# A nanobody against a nuclear transport factor 2 family protein

The target is a nuclear transport factor 2 family protein from Gammaproteobacteria. Its site is built mostly from strands, with contributions from loops and a helix, and mixes hydrophobic side chains with charged ones.

Target sequence: MTTAEQHLIDLSDKIVEIELRKDADALERYIADDYVGVDPSGALIDKEIAVGRYRRDDFHLYEHGVSDISVTVTAGTALEIGVMTLRGRLGAFEFGGRYRYIHYWLHTADGWKVRASQLTPILRD

Starting nanobody: QVQLQESGGGLVQAGGSLRLSCAASGRLFRIPVMGWYRQAPGKERELVATITSRGRTDYADSVRGRFTIARDNAKNTVYLQMNSLNPEDTAVYYCNAATINIWTGKETNYWGQGTQVTVSS

Both chains are numbered sequentially, without an antibody numbering scheme. All structures and binding outcomes here are computational predictions, and none has been measured.

The nanobody's CDR3 spans the site from target D39 and S41 to L90, F93 and F95, while CDR1 meets F93 and CDR2 reaches E94. Each mutant is made from the current lead, initially the starting nanobody, and compared with it.

## The CDR3 tip and its neighbours

R56V/N101K/W103I is predicted to bind far more weakly. In the lead, binder N101 hydrogen-bonds to target D39 and S41. Binder W103 lies against target D39, P40, L86, Y99 and L119, with a backbone hydrogen bond to R53, while binder R56 in CDR2 has no steady partner. The mutant cannot be placed reliably, plausibly because isoleucine fills less space than the indole and lysine cannot reproduce the amide's bonding.

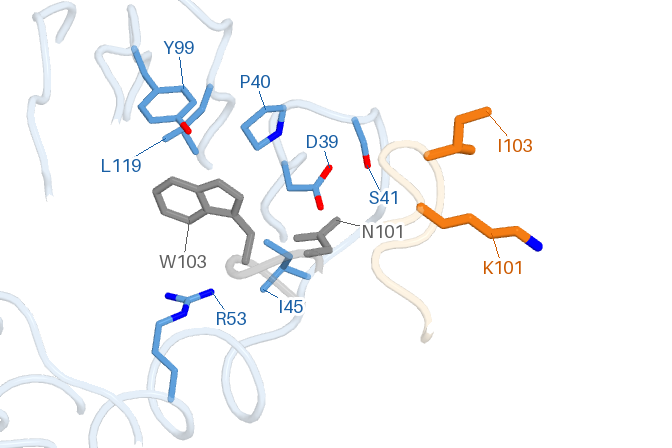
W103I and N101K laid onto the lead's pose near target D39, S41 and Y99, with old side chains gray, new ones orange and target residues blue. Each close-up shows one of several predicted models, with close polar atoms joined by dashes; the discussion ignores those that don't recur across predictions.

For R54K/I100L/T104Y, predicted affinity is much lower. Binder R54 normally forms a salt bridge with target E94, I100 rests on target L90 and F93, and T104 grazes target D39, A43, I45 and I49. No convincing complex emerges. Tyrosine may be too bulky here, though either conservative substitution could also contribute.

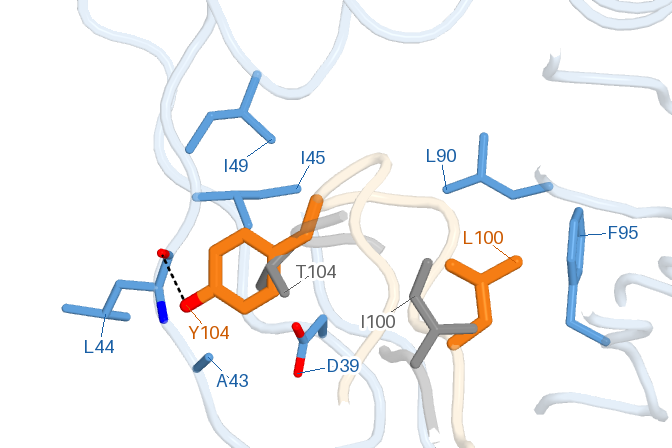
T104Y and I100L with target D39, I45, I49 and L90.

P32R/R56V/W103T is predicted to bind far worse. It replaces the CDR1 proline touching target F93 with a long, charged side chain and shrinks binder W103 to threonine. The binding mode becomes uncertain, and lost packing at either position is a reasonable explanation.

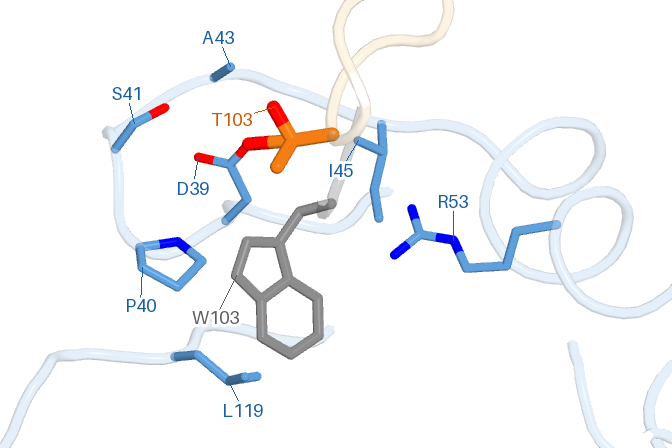
W103T among target D39, P40, R53 and L119.

With V33L/R56L/T104R, predicted affinity falls sharply. Binder V33 in CDR1 sits against target F93, and both it and T104 become larger. Crowding seems possible, but there is no dependable model of the new contacts.

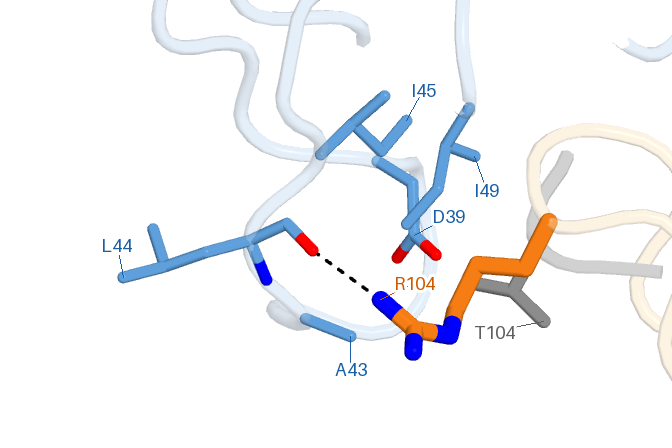
T104R beside target D39, A43, I45 and I49.

R56S/T104S is predicted to bind more weakly. This mutant keeps a defined position, with binder residue 56 still lacking a steady partner and S104 brushing only target I49. The threonine methyl may supply useful light packing, although its effect cannot be separated from that of R56S.

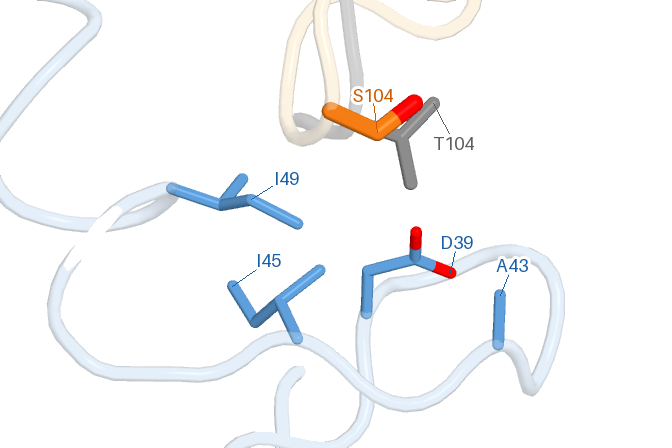
T104S beside target A43, I45 and I49.

A98S/T104V has a much lower predicted affinity. Binder A98, which touches target F93 from the start of CDR3, gains a hydroxyl, while position 104 loses one with little change of shape. The nanobody no longer docks convincingly, suggesting that polarity matters at one or both positions.

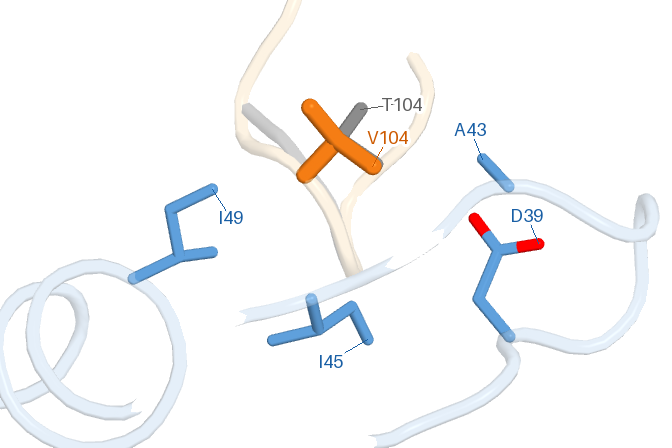
T104V with target D39, A43, I45 and I49.

## Around target F93

I100L/N101S is predicted to bind much worse. Leucine shifts the branch point of the side chain facing target L90 and F93, and serine may be too short to bond with target D39 and S41 as asparagine does. Both readings rest on the lead's contacts, since the mutant's are unresolved.

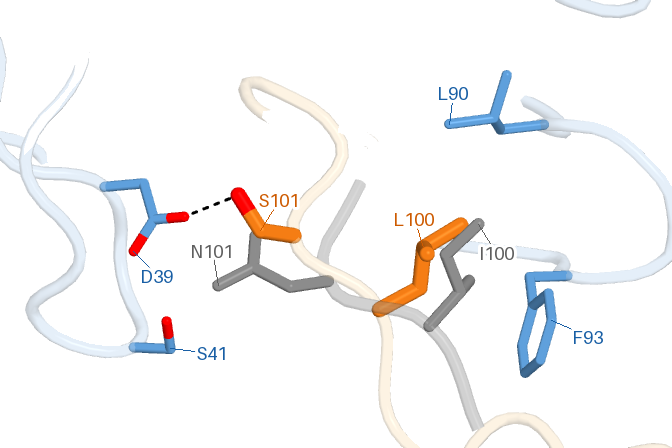
I100L and N101S with target D39, S41, L90 and F93.

Predicted affinity is lower for R56S/A98S. Binder S98 still lies against target F93 and S56 finds no lasting partner, so the contacts do not explain the decline. A hydroxyl may suit the aromatic ring less well than alanine does, or R56S, shared with the earlier R56S/T104S, may carry its own cost.

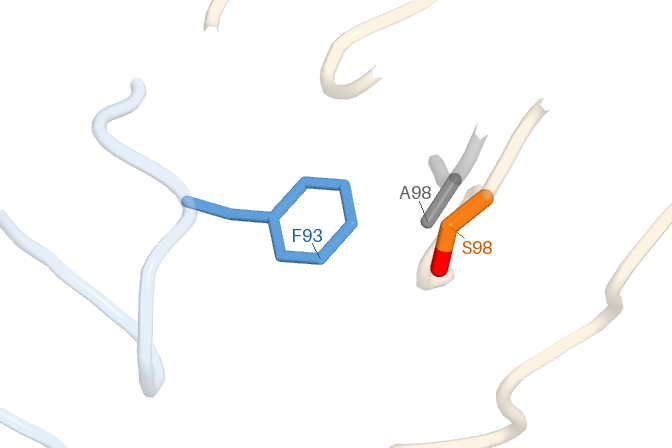
A98S next to target F93.

A98D/T99S/E107V is predicted to bind far more weakly. In the lead, all of these CDR3 residues meet target F93, T99 only lightly. The mutant has no trustworthy placement. Burying an aspartate against a phenyl ring would be costly, though the other substitutions may share the blame.

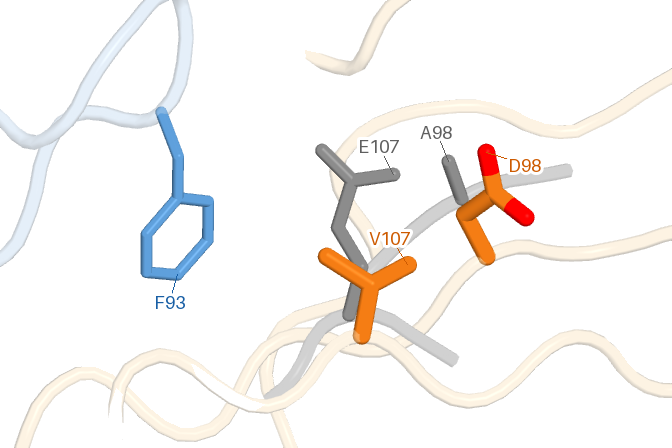
A98D and E107V around target F93.

## Along CDR3

W103I/E107F gives a much lower predicted affinity. It removes the indole that spans target P40, L86, Y99 and L119, and puts a ring at a position facing target F93. No clear binding mode survives, so the added aromatic apparently cannot make up for the lost one, and may itself fit poorly.

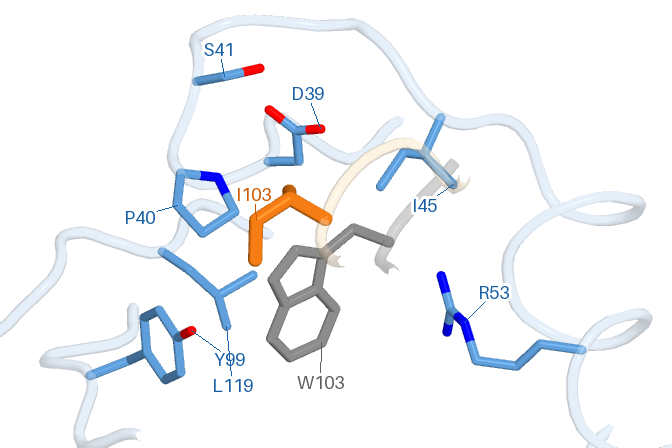
W103I laid onto the lead's pose near target P40, Y99 and L119.

T99N/W103Y is predicted to bind far worse. Binder position 103 stays aromatic, yet the complex is poorly defined. Because T99 only skims target F93, the likelier cause is that tyrosine lacks tryptophan's size and shape, though T99N could also disturb the loop.

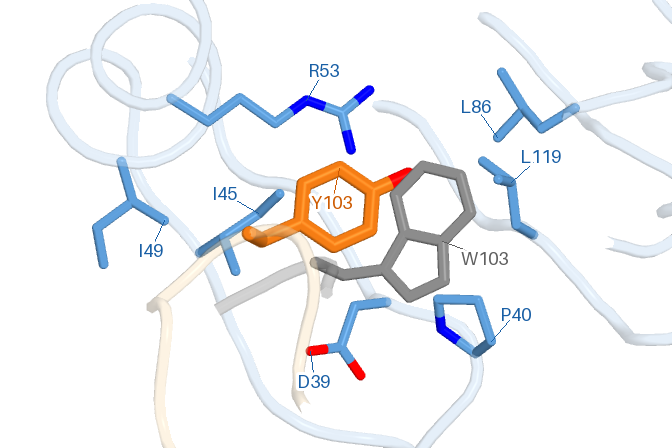
W103Y among target D39, P40, L86 and L119.

For A98T/T99S/T104D, predicted affinity is far lower. Judged from the lead, it adds a branched side chain beside target F93 and a carboxylate near target D39, I45 and I49. Crowding and charge repulsion are both plausible, but the mutant's own arrangement is too uncertain to tell.

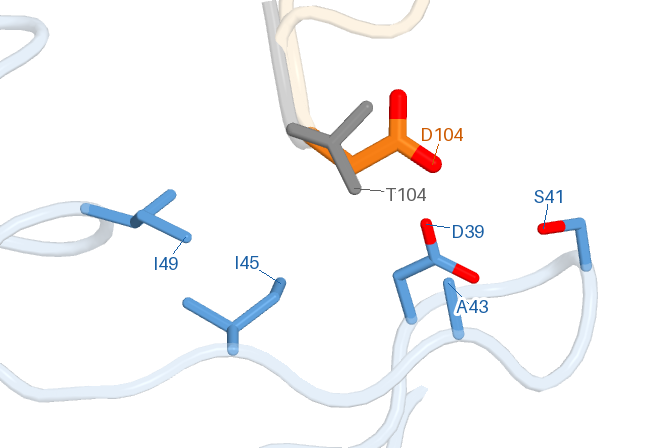
T104D laid onto the lead's pose near target D39, I45 and I49.

## CDR2 and the charged residues of the site

R54N/N101V/T104A is predicted to bind much more weakly. It removes the charge paired with target E94, the amide bonded to target D39 and S41, and part of binder side chain 104. No reliable complex results, perhaps because valine offers no side-chain hydrogen bonds to those polar partners.

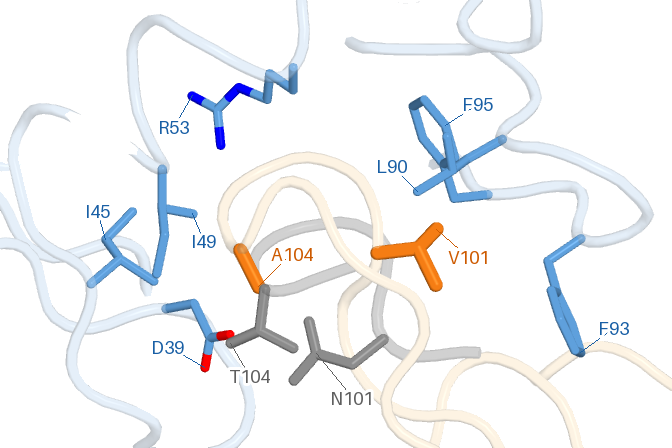
N101V and T104A with target D39, I45, I49 and F95.

R54S/G105E/N109H is predicted to bind more tightly, and it replaces the starting nanobody as the current lead. Binder G105 in CDR3 only brushes target R56 and L90, whereas E105 forms salt bridges with target R53 and R56 and lies against L90. Binder S54 trades the salt bridge to target E94 for a hydrogen bond, V33 gains contact with target A92, and position 109 has no steady partner before or after. Matching an acid to the target's arginines is the most persuasive explanation, although no mutant isolates it.

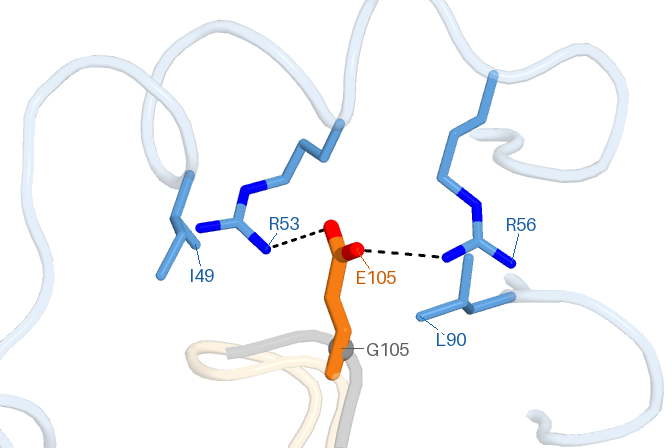
G105E with target I49, R53, R56 and L90.

With S54A/R56Y/A98I, predicted affinity is much lower. Alanine removes the hydroxyl facing target E94, and isoleucine may crowd target F93. In the current lead, binder R56 rests against target R89 despite their like charges. Tyrosine would relieve that repulsion, but any benefit is hidden in a mutant that cannot be positioned with confidence.

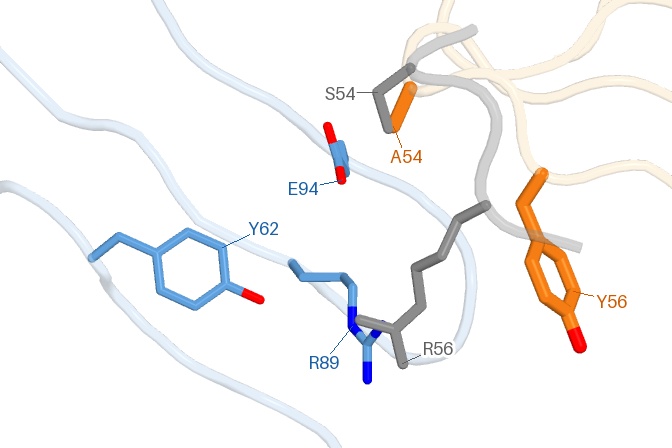
R56Y and S54A near target Y62, R89 and E94.

T52S/S53T is predicted to bind better and becomes the current lead. Binder T52 only grazes target A92 and E94, while S52 hydrogen-bonds to E94. Binder position 53, previously without a steady contact, now touches E94 lightly. Dropping the methyl at 52 may let the hydroxyl turn toward the carboxylate, though T53 could also help shape the loop.

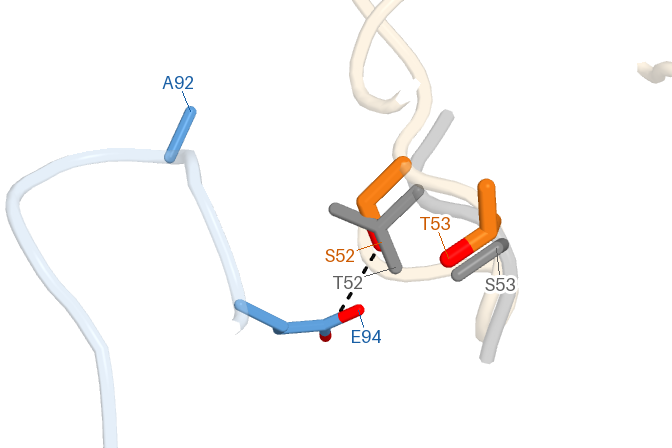
T52S and S53T beside target A92 and E94.

## The whole interface

The best design overall carries T52S/S53T/R54S/G105E/N109H. It is predicted to bind far better than the starting nanobody, and its interface is modelled with moderate confidence.

Final nanobody: QVQLQESGGGLVQAGGSLRLSCAASGRLFRIPVMGWYRQAPGKERELVATISTSGRTDYADSVRGRFTIARDNAKNTVYLQMNSLNPEDTAVYYCNAATINIWTEKETHYWGQGTQVTVSS

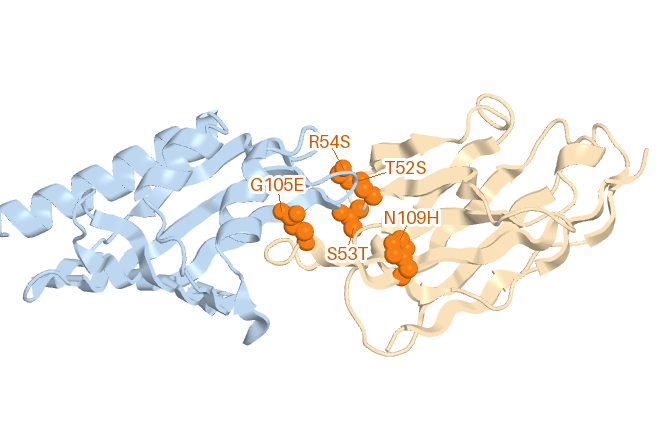
The final complex, with the target pale blue, the binder pale orange and the side chains that differ from the start as orange spheres.

The predictions favor a CDR3 that keeps its close fit. Binder W103 provides a broad aromatic surface against target D39, P40, M84, L86, Y99 and L119, and binder N101 supplies an amide for target D39 and S41. The aliphatic binder residues I100 and I102 cover target L90, F93 and F95, while compact V33 and A98 join E107 around target F93.

Around that core, the predictions favor polar complementarity: an acid at binder 105 for target R53 and R56, and small hydroxyl side chains at binder 52 and 54 for target E94. They disfavor mutants that replace binder W103, N101 or I100, add bulk or polarity at 98, or alter T104, light as its contacts are. Every mutant replacing binder R56 also fares worse. Since the substitutions always come in combination, each of these single-position preferences remains an inference.